# Side-chain changes in a minibinder against an Alicyclobacillus YlbF family regulator

## The starting design

The starting design was a 66-residue minibinder that rested two helices against a largely helical surface of a YlbF family regulator from Alicyclobacillus. All structures and binding effects described here were computed, and none was measured.

Target sequence: MNPYDKARELAQSIQSSEVARRLKDTKERIEQDSSTLAVLQEYRYREWELQTKLVDGQELTEAERESIDKLRNMVQSNPDIAVYLEAERQLTVMLMDIQDILSQTMDEFVFSHPGETDTAELD

Starting binder: LKGMTIGQLKIAALILRYLEHEAFNAVIRAIDNGDSDADVQRARANLRTIHSAFQAVMDELRRRTQ

Co-folded model of the target and the binder:
Amino acid sequence: MNPYDKARELAQSIQSSEVARRLKDTKERIEQDSSTLAVLQEYRYREWELQTKLVDGQELTEAERESIDKLRNMVQSNPDIAVYLEAERQLTVMLMDIQDILSQTMDEFVFSHPGETDTAELD
Amino acid sequence: LKGMTIGQLKIAALILRYLEHEAFNAVIRAIDNGDSDADVQRARANLRTIHSAFQAVMDELRRRTQ
Repeated sequence: MNPYDKARELAQSIQSSEVARRLKDTKERIEQDSSTLAVLQEYRYREWELQTKLVDGQELTEAERESIDKLRNMVQSNPDIAVYLEAERQLTVMLMDIQDILSQTMDEFVFSHPGETDTAELD
Repeated sequence: LKGMTIGQLKIAALILRYLEHEAFNAVIRAIDNGDSDADVQRARANLRTIHSAFQAVMDELRRRTQ
């Protein structure tokens, strides 16, 4: 059994999934509507901006919380953006689950941390 | 990062964006729920780790696609 052939079959399976179809279709519609694209971009930039403040140890102001809540409401009320974000989330979770499946097969072949070159089982 | 393909970087960016979104919400929930200072700081540290990794991946993607 050739692992590369199976990986190509897996990629095709993902590409033909309903999640991938919804993601592709909504992405294309969003890209073709500049006002819709701008809303999604503003939401992602604002969230990133506030994340940066929290990382730096700052607190979010009431105005900042209201601003992100307003943008969340705007993206949830836009059917293409809402479907796109949910499909993106679902695809991401699917890829993480696949990575976990692969990781389980690699446990016996890889060291767990730097410097572990002795027998793999210390516990 | 220089040893990763653009495809590998794109997958990493997708996963890190999801994790960063979840970590951001976890910080907000910890503060809003009145969780202990230690729990809030743990949530912030987790967000910081994910945020730094995401920024590094996005910086490398921008460098390769400019």

On binder helix 1, Leu14, Ile15 and Tyr18 covered the target helix running from Glu88 to Met96, where binder Arg17 formed a salt bridge with target Glu88. Further along, binder His21 hydrogen-bonded to target Glu47, Phe24 lay against target Glu47, Leu50, Gln51, Leu54 and Leu60, and Asp32 paired with target Arg65. On binder helix 2, Arg44, Leu47, Arg48 and His51 met the target between Trp48 and Gln58.

Every mutation was made in the binder. Each candidate was built from, and compared with, the best design up to that point, called the parent.

## The surface around target Leu54 and Val55

With Arg48 changed to Phe, the binder's hold on the target was predicted to stay about the same. The arginine had packed against target Val55 and hydrogen-bonded to its backbone. Phenylalanine kept only the packing, while binder Arg44 gained a hydrogen bond to the backbone of target Gly57. The bond from position 48 thus appeared dispensable, and the parent was retained.

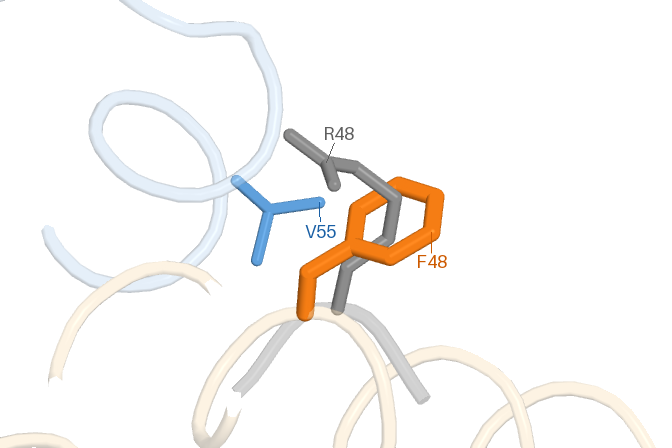
Arg48 to Phe beside target Val55, with the old side chain in gray, the new one in orange and target residues in blue. Dashes in these pictures mark polar contacts in a single prediction; a bond that most other predictions lack is treated as absent in the text.

The next candidate combined Phe24 to Val with Arg48 to Gln, and the prediction was reduced binding. Valine still touched target Leu50, Gln51 and Leu54 but no longer reached Glu47 or Leu60. Gln48 lay against target Val55 without the backbone bond, and binder Asn25, Val27 and Arg44 also lost contacts. Since position 48 had just tolerated a change, the smaller residue at 24 was the likelier cause. Neither mutation was kept.

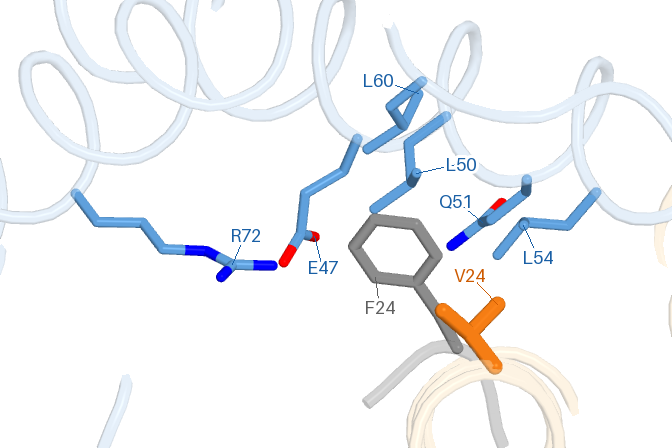
Phe24 to Val among target Glu47, Leu50, Gln51, Leu54 and Leu60.

## Helix 1 opposite target Arg65 and Arg72

Ile28 to Leu together with Phe54 to Leu raised predicted binding above the parent's. Ile28 had only grazed target Leu54, Leu60 and Arg65, whereas leucine, which branches further from the backbone, settled against Arg65. Binder position 54 had no lasting target contact with either side chain. Elsewhere, binder Arg17 was no longer close to the like-charged target Arg44, binder Arg44 bonded to the backbone of target Gly57, and Phe24 lost touch with target Leu60. A better fit at 28 was plausible, although neither mutation was tested alone. This candidate became the parent.

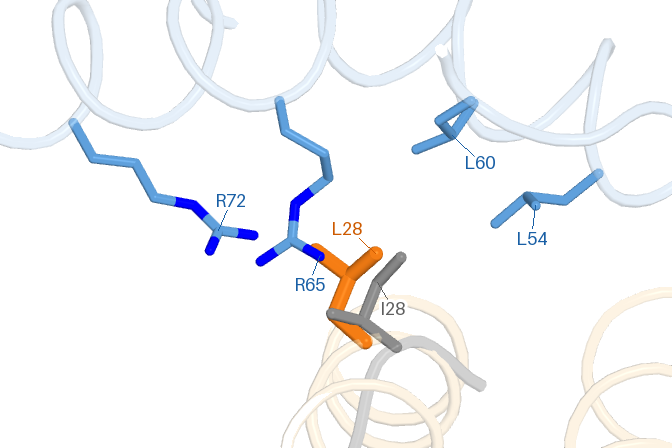
Ile28 to Leu near target Leu54, Leu60, Arg65 and Arg72.

In the variant carrying Val27 to Leu and Asp32 to Gln, computed affinity decreased. Leu27 touched target Leu54 just as valine had, but neutral Gln32 only brushed target Arg65, with which aspartate had formed a salt bridge. The bond from binder Arg44 to target Gly57 also disappeared. The lost charge pair was the most evident explanation, and the parent stood.

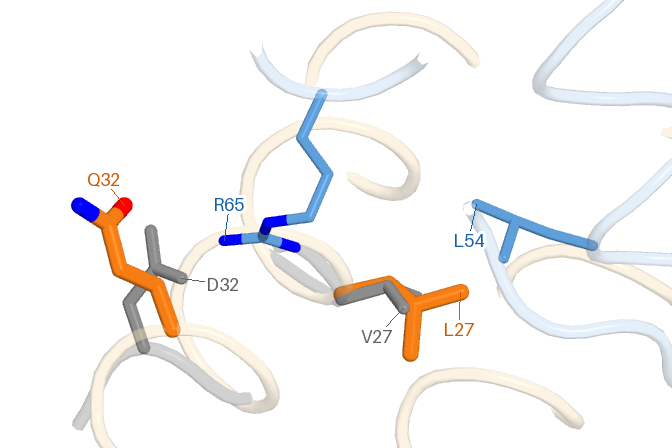
Val27 to Leu and Asp32 to Gln, with target Leu54 and Arg65.

For the candidate with Ile15 to Trp and Phe24 to Asn, the interface was predicted to bind far worse. No reliable bound arrangement emerged, so the new contacts could not be read. Ile15 had rested on target Met96, and Phe24 on a largely nonpolar patch. A bulky tryptophan might have crowded the first site, and a small polar asparagine might have left the second poorly covered. The pair was discarded.

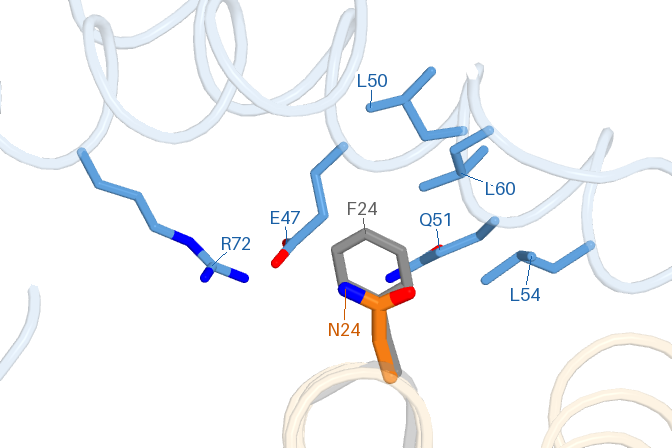
Phe24 to Asn, laid onto the parent's pose, with target Glu47, Leu50, Gln51, Leu54 and Leu60.

Under Asn25 to Glu, predicted affinity went up. A hydrogen bond to target Arg72 became a salt bridge. The new carboxylate also lay near the like-charged target Glu47, but attraction to the arginine apparently outweighed that repulsion. As the only mutation, Glu25 accounted for the gain, and it was carried forward.

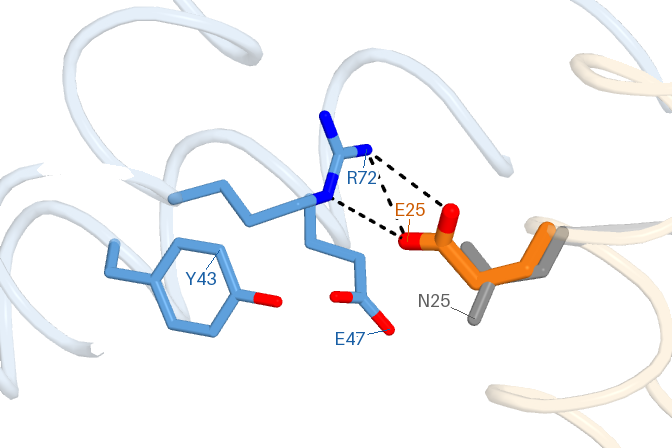
Asn25 to Glu with target Tyr43, Glu47 and Arg72.

## Along the length of helix 1

Once Glu20 to Ala and Ala45 to Glu were present, the modelled hold on the target tightened. Glu20 had packed against target Gln51, which alanine scarcely reached, and position 45 made no steady contact before or after. Binder Leu14 and Phe24 regained contact with target Glu88 and Leu60, respectively, although binder Arg17 again approached target Arg44. A smaller residue at 20 may have let the helix seat better, but the contacts gave no clear explanation. Both mutations entered the parent.

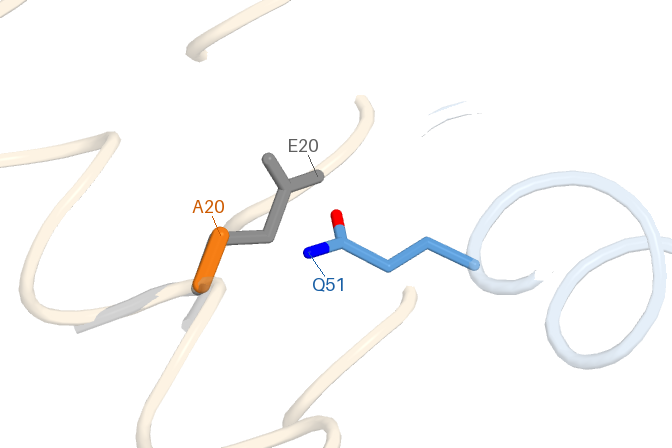
Glu20 to Ala opposite target Gln51.

Leu14 to Val with Met58 to Thr was predicted to have little effect on binding. Valine kept target Thr92 but lost Glu88, and threonine gave up methionine's packing against target Trp48. Binder Phe24 slipped off target Leu60, while the like-charge approach of binder Arg17 to target Arg44 was relieved. The lost contacts were either minor or offset, and the parent was unchanged.

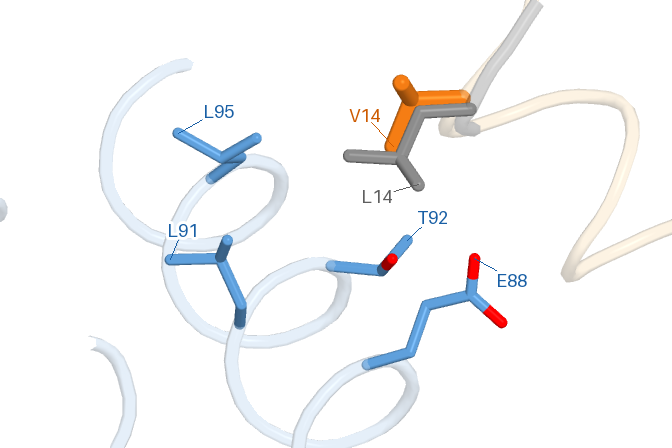
Leu14 to Val beside target Glu88, Leu91, Thr92 and Leu95.

Ala20 to Val and Leu28 to Asp sent predicted binding far below the parent's. Locally both looked productive, since valine packed against target Gln51 and aspartate replaced leucine's packing on target Arg65 with a salt bridge. However, binder Asp32 lost its own bridge to that arginine, and binder His21 and Leu47 lost packing against target Glu47 and Gln51, respectively. The aspartates may have competed for one partner, and the branched valine may have disturbed the seating of the helix. Neither was retained.

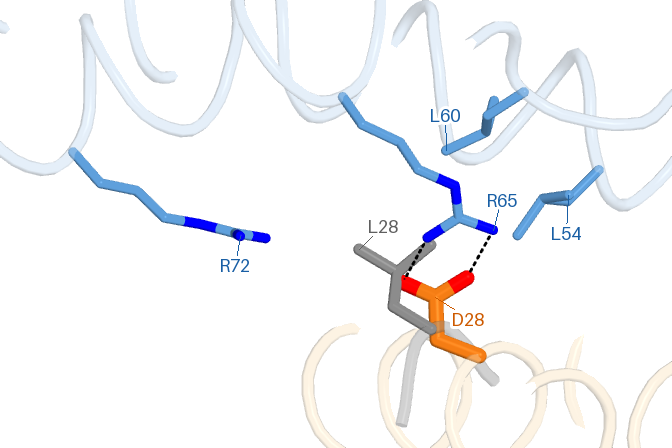
Leu28 to Asp with target Leu54, Leu60, Arg65 and Arg72.

## The target loop from Gly57 to Leu60 and its surroundings

When Leu28 to Asp was paired with Arg44 to Trp, computed affinity decreased relative to the parent. Asp28 again bridged to target Arg65. Trp44 kept a hydrogen bond to the backbone of target Leu54 and added packing on Val55, but lacked the arginine's bond to the backbone of Gln58. Both candidates containing Asp28 had now fared worse, suggesting that a charge so near nonpolar target Leu54 and Leu60 was costly, though it was never isolated. The parent remained.

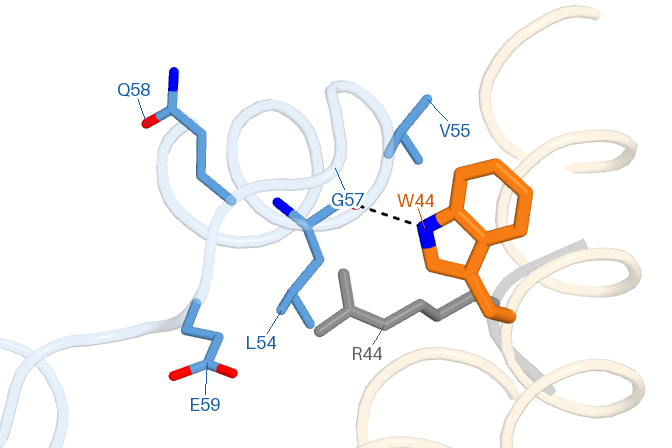
Arg44 to Trp beside target Leu54, Val55, Gly57, Gln58 and Glu59.

The Phe24 to Tyr variant was predicted to bind about as well as the parent. Its ring covered the same target residues except Leu60. Binder Leu28 shifted from target Arg65 to Leu54 and Leu60, and Leu14 gained target Leu91, while Glu25 lost its salt bridge and Met58 left target Trp48. Preserving the aromatic ring seemed sufficient, but the hydroxyl brought no net benefit and was not adopted.

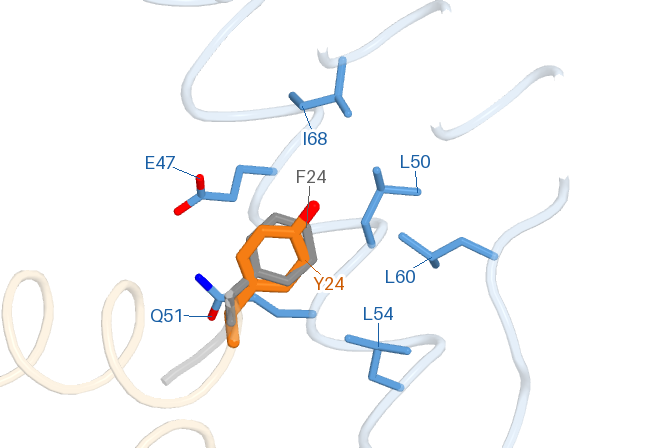
Phe24 to Tyr among target Glu47, Leu50, Gln51, Leu54, Leu60 and Ile68.

Under Gln41 to Glu, predicted affinity held steady. Neither side chain engaged the target consistently, so the added charge presumably had no partner there to attract or repel. Gln41 stayed.

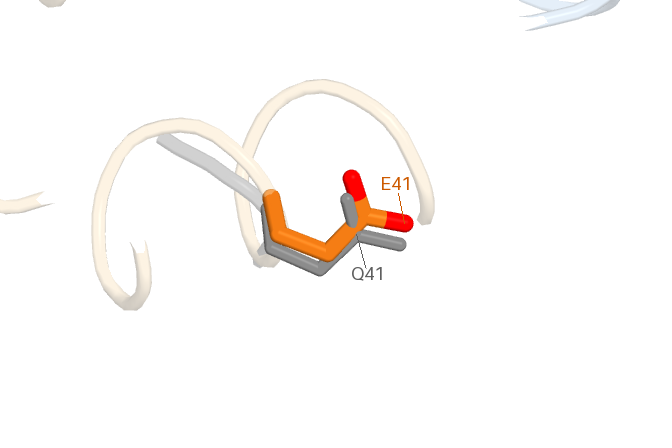
Gln41 to Glu, with no target residue near enough to be drawn.

## The target helix from Glu47 to Val55

With Phe24 to Leu and Gln55 to Leu, the binder's hold was expected to loosen. Leu24 reached target Glu47 and Gln51 but left Leu50, Leu54 and Leu60 uncovered. Position 55 packed against target Trp48 in either form. This pointed to position 24, where a nonpolar side chain apparently needed the reach of a ring. The candidate was set aside.

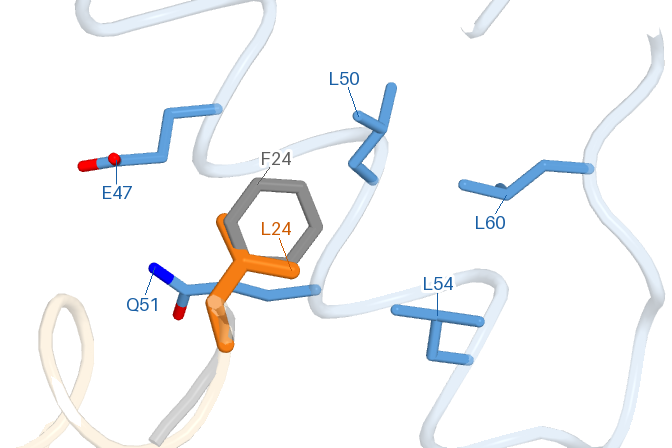
Phe24 to Leu with target Glu47, Leu50, Gln51, Leu54 and Leu60.

For Glu25 to Asn with His51 to Lys, the prediction was weaker binding. The reversion at 25 reduced the salt bridge with target Arg72 to a hydrogen bond. In the parent, His51 packed against target Trp48, Gln51, Thr52 and Val55 and hydrogen-bonded to Gln51 and Thr52; lysine lost the Val55 contact and the Gln51 bond. Undoing the earlier gain at 25 could have explained the decline by itself, leaving the cost of lysine uncertain. Neither was kept.

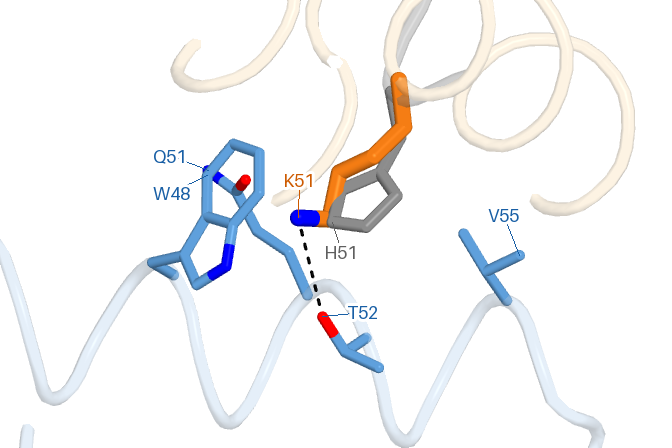
His51 to Lys with target Trp48, Gln51, Thr52 and Val55.

Arg48 to Gln on its own left predicted binding essentially flat. In this parent the arginine only packed against target Val55, and glutamine did likewise. The result strengthened the inference that Val24 had caused the decline when it was paired with Gln48. Arg48 was retained.

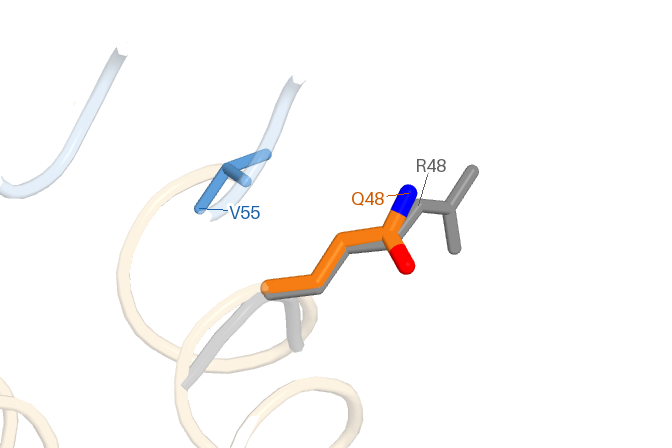
Arg48 to Gln beside target Val55.

In the variant with Tyr18 to Asn and Phe24 to Leu, modelled affinity fell. Tyr18 had spanned target Arg89, Thr92, Val93 and Met96, whereas asparagine touched only Glu88 and Thr92, hydrogen-bonding to the latter. Leu24 again missed the target leucines. New contacts from binder Leu14 to target Leu91 and binder Leu19 to target Met96 evidently did not compensate. The loss could not be divided between the two rings, and the parent stood.

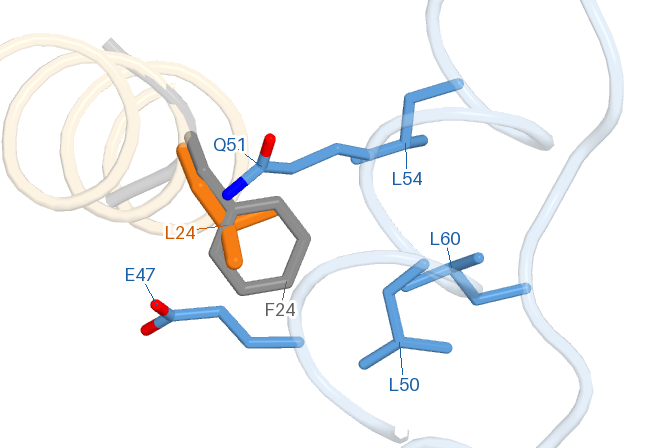
Phe24 to Leu, in the candidate also carrying Asn18, with target Glu47, Leu50, Gln51, Leu54 and Leu60.

## The resulting complex

The best design carried Glu20 to Ala, Asn25 to Glu, Ile28 to Leu, Ala45 to Glu and Phe54 to Leu. It was predicted to bind far better than the starting design, with a confidently modelled interface in which binder Leu54, Gln55 and Met58 all lay against target Trp48.

Final binder: LKGMTIGQLKIAALILRYLAHEAFEAVLRAIDNGDSDADVQRARENLRTIHSALQAVMDELRRRTQ

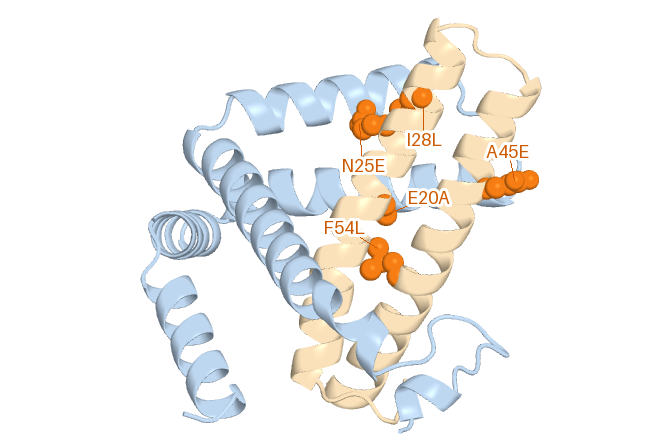
The whole final complex, with the target in pale blue, the binder in pale orange and the side chains that differ from the start as orange spheres.

## What the target wants from a binder

The predictions favored an aromatic ring at binder position 24, covering the patch around target Leu50 and Leu54. Phe and Tyr served about equally, while every candidate with Val, Leu or Asn there fared worse, always alongside a second mutation. They also favored acidic side chains opposite the target's arginines: Glu25 for Arg72, the only gain traced to a single mutation, and probably Asp32 for Arg65. Leucine at 28 and alanine at 20 each belonged to a favored pair of mutations.

Binder Ile15 and Tyr18 on target Thr92 and Met96, Arg44 on the target backbone at Leu54 and Gln58, and His51 near target Trp48 appeared worth preserving, although none was varied alone. Binder Arg17, His21 and Leu47 also supported the modelled interface but were never mutated. Positions 41 and 48 tolerated the changes tried. The predictions argued against shrinking the ring at 24, neutralizing the acids at 25 and 32, or placing aspartate at 28, where a new salt bridge did not bring better computed binding.